Scientist: The target is shikimate dehydrogenase from Buchnera aphidicola: MQNSKYCEKKIHIALFGNPIEHSLSPLIHKNFSKEIKINYNYNSFLCTKSNFFVIVKNFFQNGGFGCNITVPFKKKSFQISNKNTKYVKISNSVNVLKKSSNNNIIGYNTDGIGLIYDLNRLKYITENSFILILGSGGAVYSIVYHLLKKKCCIFILNRTISKSCILVNKFKKFGKIFVFDKNLYTKKFDIIINATSCGLYNFSPKFPKNLIFPNTKCYDISYSKNKKLTPFLSTCRDLGSRKYSDGLGMLVAQAAYSCYIWFNILPNIKKNINLLKSII

The starting design is a 90-residue minibinder: DAELVIRPVLLLIASEQDEPGPARENARRVLDGLRDEGFDDARVLSAAVTTDAATNTVTLSLAFDVEGRTIRASLRRDLKTGITRREITS

The two are predicted to dock like this:
């Protein structure tokens, strides 16, 4: 290979979002880069509503290979991609972009498969599970299709009921999904998933407390550092749940799936979950 | 854009299995994905799981006929490291 030493360049991957300064994704990808022996960086870029499209397009024009998109830009990033997977077409939500050899920008979403991985690893979910999801924001749009494909029965509880209705109407053609109504619900949930941002403000989302039993699985897609429980999980433990977890495993899994999309190599997810837990 | 369908299904297969499941079931999952996206004439040409003790690897190998074109796909898992590598050629 002529000039191979001169042509060896570091591959550029970016994270775009607001906020991004406390993201664990750069640490995770630094470890992946070593593990899979592909020399790539993972740089975070704080974006605004007005500059998001320009920053992302300039990144790809200047040799960017791929990126992750986080809150609040996952729906806006759908407008950047010109080819999309089936799930992205359904959800209109993108957390991974990749530039192909034909200069197409392909949109993917790894949040849903990341959640499925972590729920399966924890043995929290089975086919036909009854699930209560707290929230109806972009994070929920990223995960519900995959849960419906497992034939789960989903109930959505959100403070603003009209947002729950919009989400349910969008996804009801794919399976059993309903707006939660405490006056009509008589069946116990197998799992309660917090998909709200309430933990950023150091409080738990409100939900009927009589839904928690010792075997009720409680999952928060967010996480806390220093082995602390999130406010939601602390509430669930205090109410008697013996089975609870934060979303650190989901974070590592979605990151590994991003790596697979960019480089066709899937890092060892279980090993990296354990590694990340030991560092933070 | 048959590869755009195959890649996510292979990712799902890689993510769900500590050990490869039956080759024919995984081939059917990919075939179902192709037909869902309008590749109605797609068919499975081959499906196999092989183990190589010398490299300590397990490989799922699939081949499909899609619109007269042969697409070959594989997932190779290194049992020591737990790393999985994906290849697609056509």
């Amino acid at each position: 290979m002529q000039n191979s030493k001169y042509c060896e360049k570091k591959i550029h991957i970016a994270l775009f979002g607001n906020p991004i300064e406390h993201s664990l994704s750069p640490l995770i990808h630094k470890n992946f880069s070593k593990e899979i022996k592909i020399n790539y960086n993972y740089n975070s870029f704080l974006c605004t509503k007005s500059n998001f499209f320009v920053i992302v397009k300039n990144f790809f024009q200047n040799g960017g290979f791929g990126c992750n998109i986080t809150v609040p830009f996952k729906k806006k990033s759908f407008q950047i991609s010109n080819k999309n997977t089936k799930y992205v077409k359904i959800s209109n939500s993108v957390n991974v972009l990749k530039k192909s050899s034909n200069n197409n920008i392909i949109g993917y979403n790894t949040d849903g498969i990341g959640l499925i991985y972590d729920l399966n690893r924890l043995k929290y979910i089975t086919e036909n599970s009854f699930i209560l999801i707290l929230g109806s924001g972009g994070a929920v749009y990223s995960i519900v299709y995959h849960l419906l494909k497992k034939k789960c029965c989903i109930f959505i509880l959100n403070r603003t009921i009209s947002k729950s209705c919009i989400l349910v109407n969008k996804f009801k053609k794919f399976g059993k999904i309903f707006v939660f109504d405490k006056n009509l619900y008589t069946k116990k949930f197998d799992i309660i998933i917090n998909a709200t941002s309430c933990g950023l403000y150091n409080f738990s989302p409100k939900f009927p407390k009589n839904l928690i039993f010792p075997n009720t699985k409680c999952y928060d897609i967010s996480y806390s550092k220093n082995k602390k429980l999130t406010p939601f999980l602390s509430t669930c433990r205090d109410l008697g749940s013996r089975k609870y977890s934060d979303g650190l495993g989901m974070l590592v899994a979605q990151a590994a799936y991003s790596c697979y999309i960019w480089f066709n190599i899937l890092p060892n997810i279980k090993k990296n979950i354990n590694l990340l837990k030991s560092i933070i | 854009d048959a590869e755009l369908v195959i890649r996510p299904v292979l990712l799902l297969i890689a993510s769900e299995q500590d050990e490869p499941g039956p080759a024919r079931e995984n081939a059917r999952r990919v075939l179902d994905g192709l037909r869902d996206e309008g590749f109605d004439d797609a068919r499975v040409l081959s499906a196999a799981v092989t183990t190589d003790a010398a490299t300590n690897t397990v490989t799922l190998s699939l081949a499909f006929d899609v619109e007269g074109r042969t697409i070959r796909a594989s997932l190779r898992r290194d049992l020591k490291t737990g790393i999985t590598r994906r290849e697609i050629t056509s």

Where do they meet?

Colleague: The binder's first helix lays L11 and S15 on a patch formed by target I113, Y257 and Y260. Its fourth strand runs along a target loop, with binder T84 and R86 pairing backbone to backbone with L266 and N264. Binder D1 and D36 form salt bridges with target K83 and K86. All structures and binding outcomes here are computed predictions, not measurements.

Scientist: Each trial is compared with the template, the best design so far. What does G82Y/T84M do in the fourth strand?

Colleague: It ranks lower. Y82 packs on target N268 and M84 on L266, but the pose shifts and the backbone pairing with L266 disappears, as does binder L11's hydrogen bond to target Y260. The added packing apparently cannot make up for the disturbance.

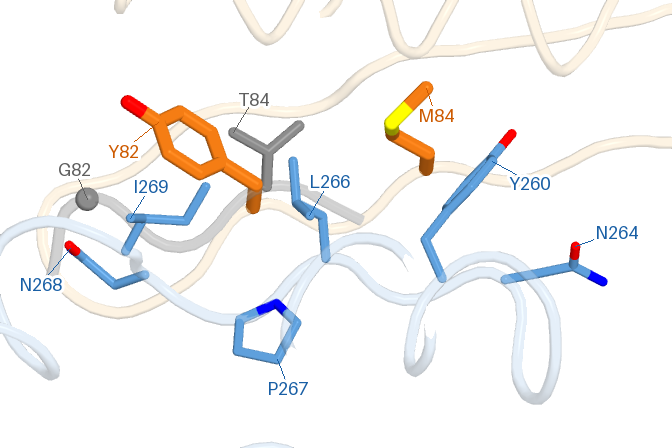
G82Y/T84M near target L266 and N268, with the old binder laid onto the new pose; old side chains are gray, new ones orange and target residues blue. The close-ups each come from a single predicted structure, whose polar contacts are dashed; only those that persist from model to model count as bonds in the text.

Scientist: And L10F/L11A, in the first helix?

Colleague: That is predicted to bind far worse. Position 10 only grazes target Y260 with either residue. L11 rests on target I113, Y257 and Y260, whereas A11 reaches only Y260 and loses the backbone hydrogen bond to it. Alanine is probably too small for this hydrophobic patch.

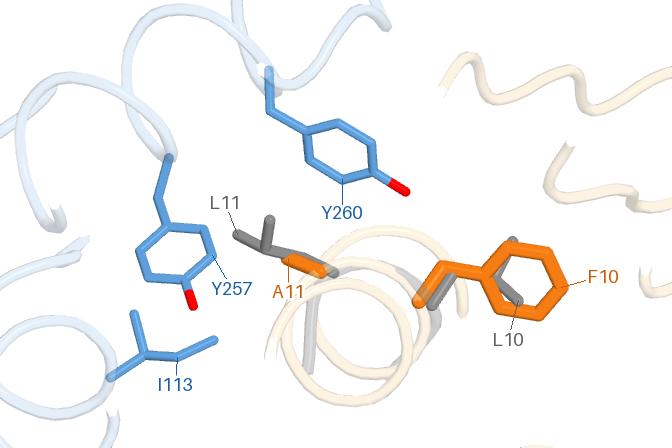
L10F/L11A with target I113, Y257 and Y260.

Scientist: What about L10K/L11F?

Colleague: The predicted effect is strongly negative. K10 stays peripheral. F11 keeps leucine's partners and adds target T110 and I261, but the pose shifts and its backbone bond to Y260 is gone. The ring may fit only by displacing the helix.

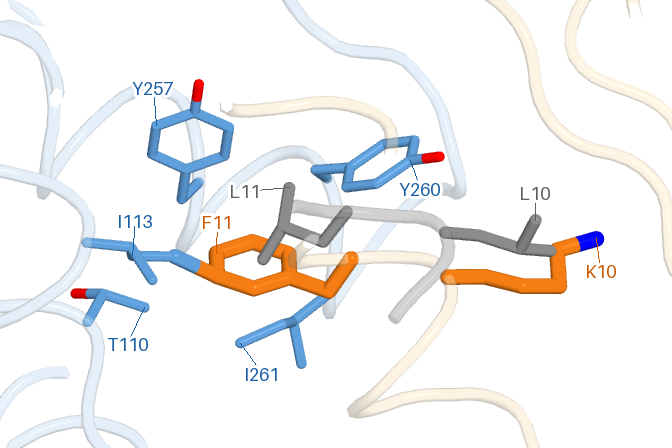
L10K/L11F with target T110, I113, Y257, Y260 and I261.

Scientist: How does R7H/P8E fare, earlier in that helix?

Colleague: It ranks far higher and becomes the template. R7 and P8 hardly meet the target. H7 packs on target Y108 and Y260 and hydrogen-bonds to Y260 through its backbone, while E8 lies against target T85 and Y87. Binder L11 also gains target I261, and binder E37 forms a salt bridge with target K89. Replacing proline restores a backbone NH and may help the helix settle, though either substitution could be responsible.

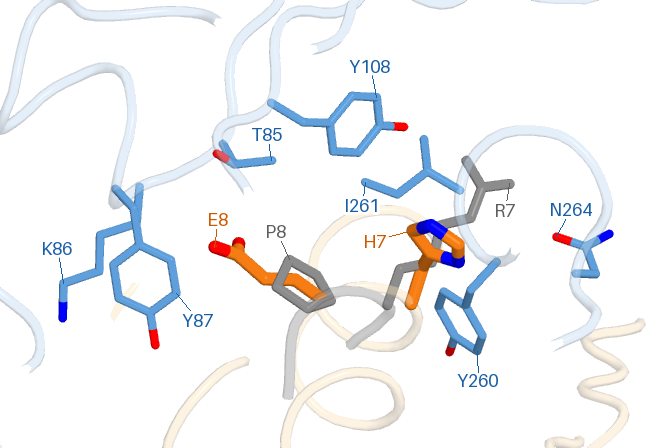
R7H/P8E with target T85, Y87, Y108 and Y260.

Scientist: On that template, what comes of L4F/L11V?

Colleague: Predicted binding is much worse. F4 adds target N84 and T85 to leucine's partners, I106 and Y108. But V11 retains only target Y260, and the backbones at binder positions 7 and 11 both lose their bonds to it. As with alanine, a shorter side chain at 11 is the likely problem.

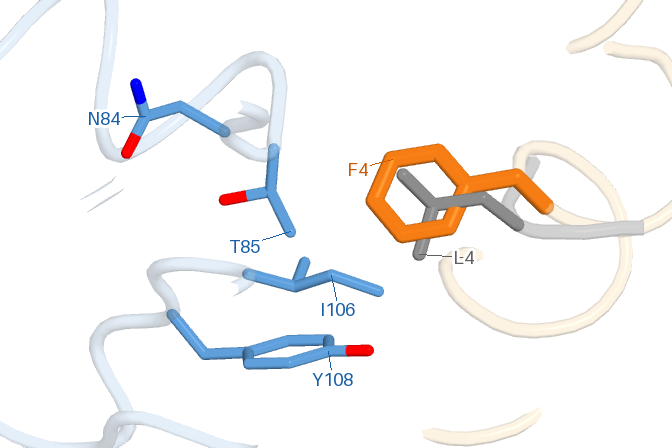
L4F with target N84, T85, I106 and Y108.

Scientist: What happens with I83V/R86E, in the fourth strand?

Colleague: It ranks about the same, so the template stays. V83 packs on target E35 as isoleucine does. E86 keeps the backbone pairing with target N264 and trades a side-chain hydrogen bond to N264 for one to Y260. Other contacts come and go. Backbone pairing needs no particular charge, which may be why the reversal is tolerated.

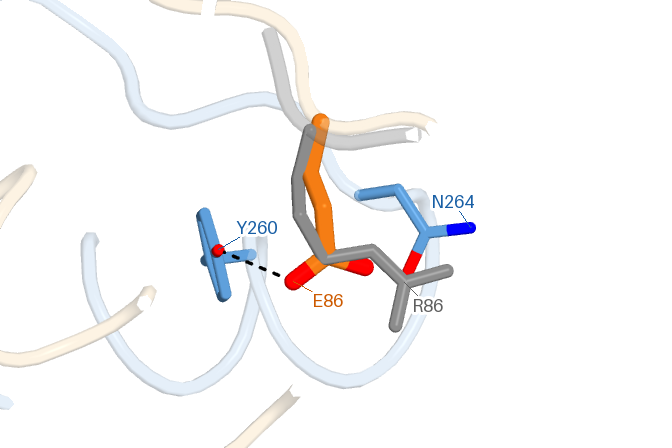
R86E with target Y260 and N264.

Scientist: And H7F/L11K?

Colleague: This ranks far lower. The prediction finds no reliable pose, so there are no new contacts to read. Both original residues lean on target Y260, and burying lysine's charge in leucine's hydrophobic patch would plausibly be costly, though F7 may contribute.

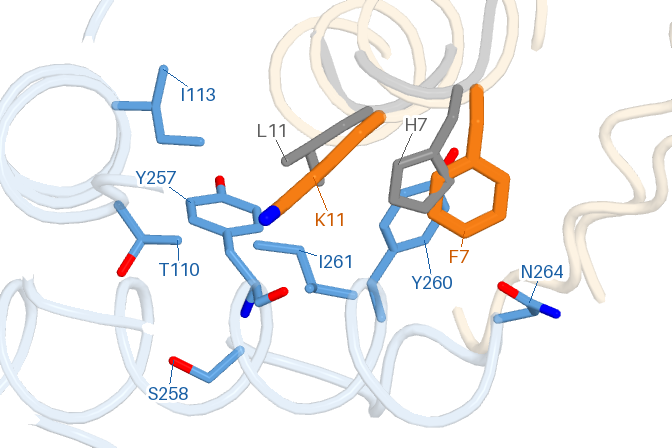
H7F/L11K laid onto the earlier design's pose, with target I113, Y257, Y260 and I261.

Scientist: What is the effect of D18A/D36P?

Colleague: The predicted effect is negative. In a binder loop, A18 picks up target Y117, where aspartate has little contact with anything. In the second helix, P36 gives up the salt bridge with target K86, and proline may also distort the helix. Binder H7 and L11 lose their backbone bonds to Y260 too.

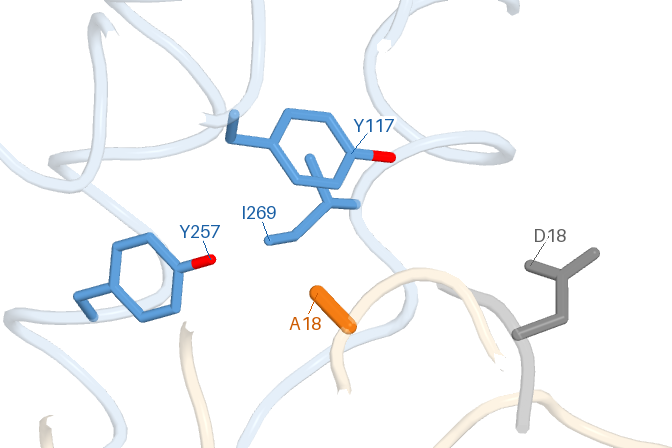
D18A with target Y117, Y257 and I269, the old binder laid onto the new pose.

Scientist: How about D1N/E8Q, which turns both acids into amides?

Colleague: The pair is predicted to bind worse. At the binder's tip, N1 loses the salt bridge with target K83 and finds no lasting replacement. Q8 stays on target T85 but swaps Y87 for Y108. Negative charge probably suits this lysine-rich side of the target.

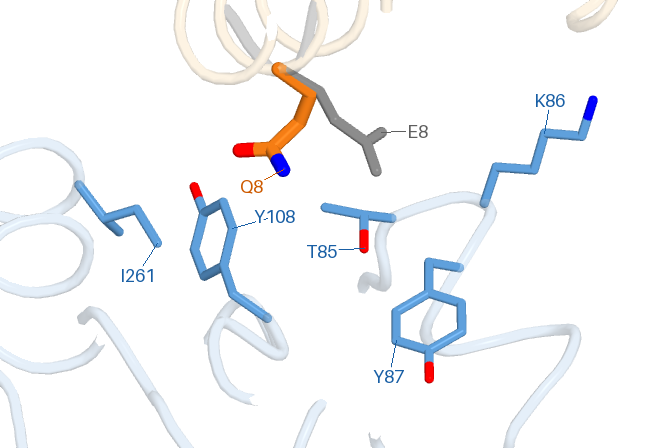
E8Q with target T85, K86, Y87 and Y108.

Scientist: Where does L12F/S15L land, further along the first helix?

Colleague: It ranks lower. F12 leaves target Y87 for I113 and H146, and L15 adds target I113 and Y117 to serine's contact with Y257. The packing broadens, so the contacts don't explain the decline.

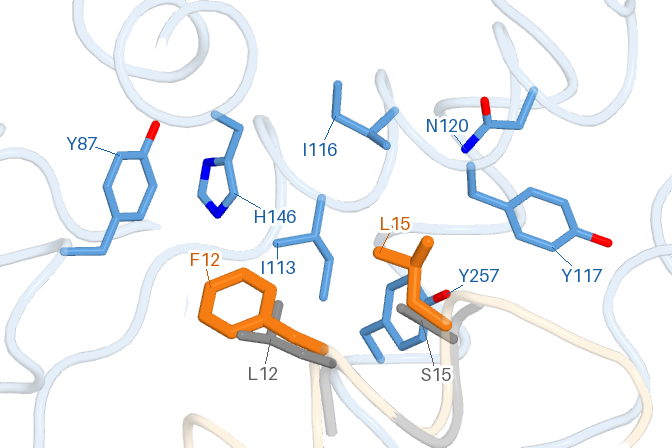
L12F/S15L with target Y87, I113, Y117, H146 and Y257.

Scientist: What does L4E/T84A do?

Colleague: Its predicted effect is large and negative. A84 keeps the backbone pairing with target L266. E4, however, loses leucine's packing on target I106 and Y108, and binder D1 loses its salt bridge with K83. That suggests a charge at position 4 loosens the start of the helix.

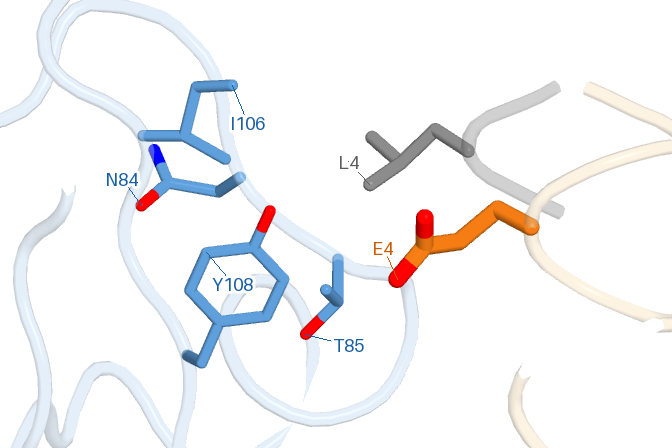
L4E with target N84, T85, I106 and Y108.

Scientist: And L10M/S15K?

Colleague: That is predicted to bind worse. M10, like leucine, only brushes target Y260. K15 keeps target Y257 and adds I113, but binder H7 loses its backbone bond to Y260. Both larger residues tried at 15 come with a decline, so space may be tight there, although neither is tested alone.

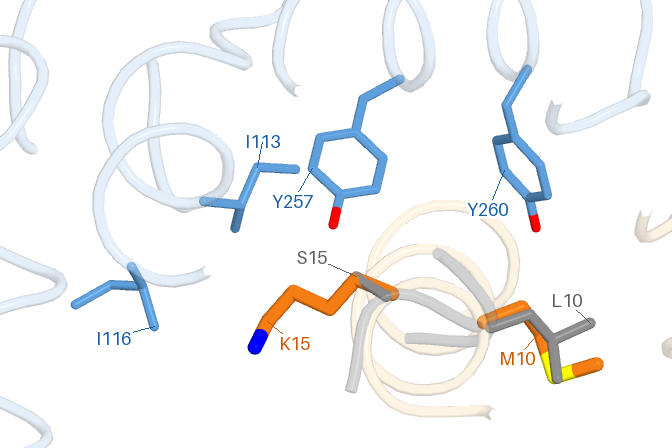
L10M/S15K with target I113, Y257 and Y260.

Scientist: What about L11I/G82Y?

Colleague: It ranks much lower. I11 touches the same target residues as leucine, and Y82 makes no stable contact. The pose shifts, losing the backbone bonds from binder 7 and 11 to Y260 and the bridge from binder D36 to K86. Isoleucine's branching near the backbone may fit poorly, but both trials containing G82Y shift the pose, so the blame is uncertain.

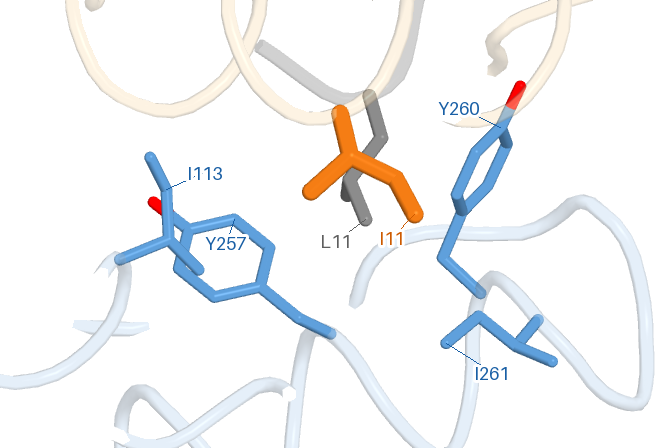
L11I with target I113, Y257, Y260 and I261.

Scientist: How does H7Q/Q17D fare?

Colleague: It is predicted to bind better and becomes the template. Q7 keeps the packing and backbone bond with target Y260 but lets go of Y108. Loop position 17 has no persistent contact before or after. Binder L12 gains target I113, while L11 loses I261. These small exchanges don't clearly account for the improvement.

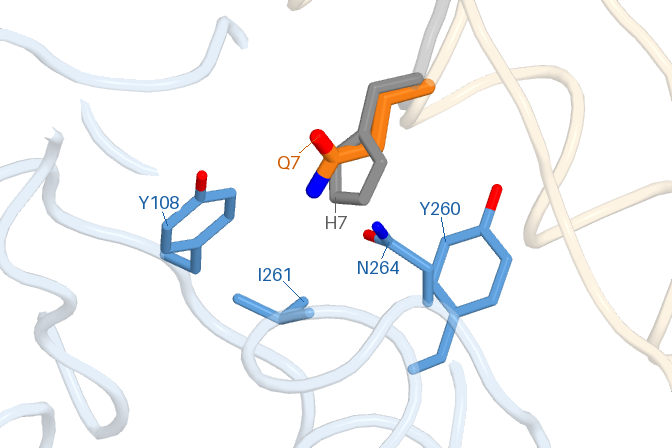
H7Q with target Y108, Y260, I261 and N264.

Scientist: And L4Y/D36E?

Colleague: The predicted effect is negative. E36 preserves the salt bridge with target K86. Y4 keeps only target I106, where leucine also packs on T85 and Y108, so tyrosine may be a poor shape for this spot.

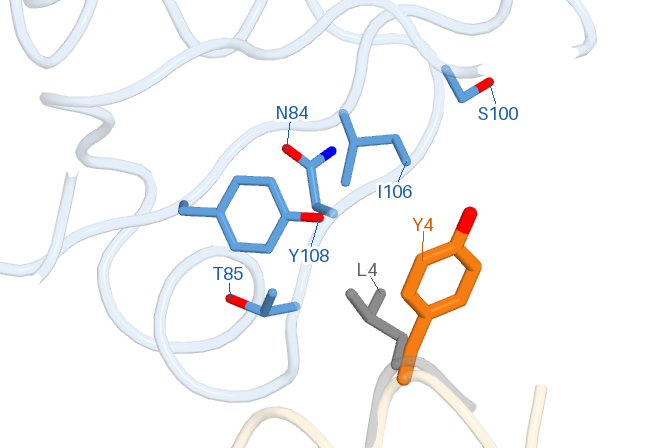
L4Y with target T85, I106 and Y108.

Scientist: Which design is best overall?

Colleague: The one carrying R7Q/P8E/Q17D, which ranks far higher than the start and has a confidently predicted interface: DAELVIQEVLLLIASEDDEPGPARENARRVLDGLRDEGFDDARVLSAAVTTDAATNTVTLSLAFDVEGRTIRASLRRDLKTGITRREITS

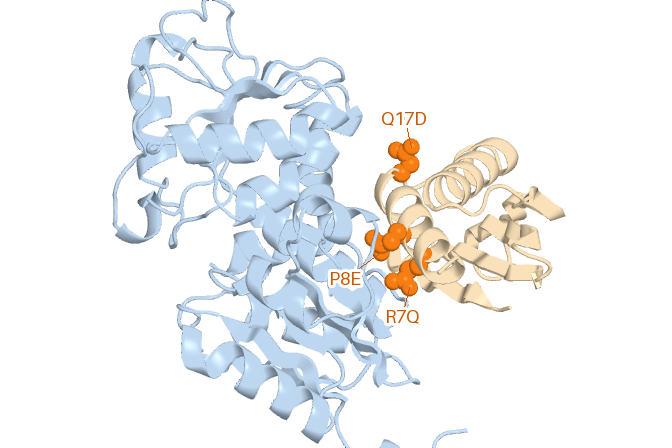
The final complex, with the target pale blue, the binder pale orange and the side chains that differ from the start as orange spheres.

Scientist: So what does this target want from a binder?

Colleague: The predictions favor leucine at binder position 11, against target I113, Y257 and Y260. Every design replacing it ranks far lower, though each also carries another substitution. They favor leucine at 4, on target I106 and Y108, and glutamine or histidine at 7 with glutamate at 8, with the helix backbone bonded to Y260. Acids at binder 1, 36 and 37 suit target K83, K86 and K89. The fourth strand does best keeping its backbone pairing with target N264 and L266, while its side chains at 83 and 86 appear more forgiving.

They argue against charge at binder 4 or 11, proline at 36, and extra bulk at 12, 15 or 82. Larger side chains often touch more of this target without improving predicted binding.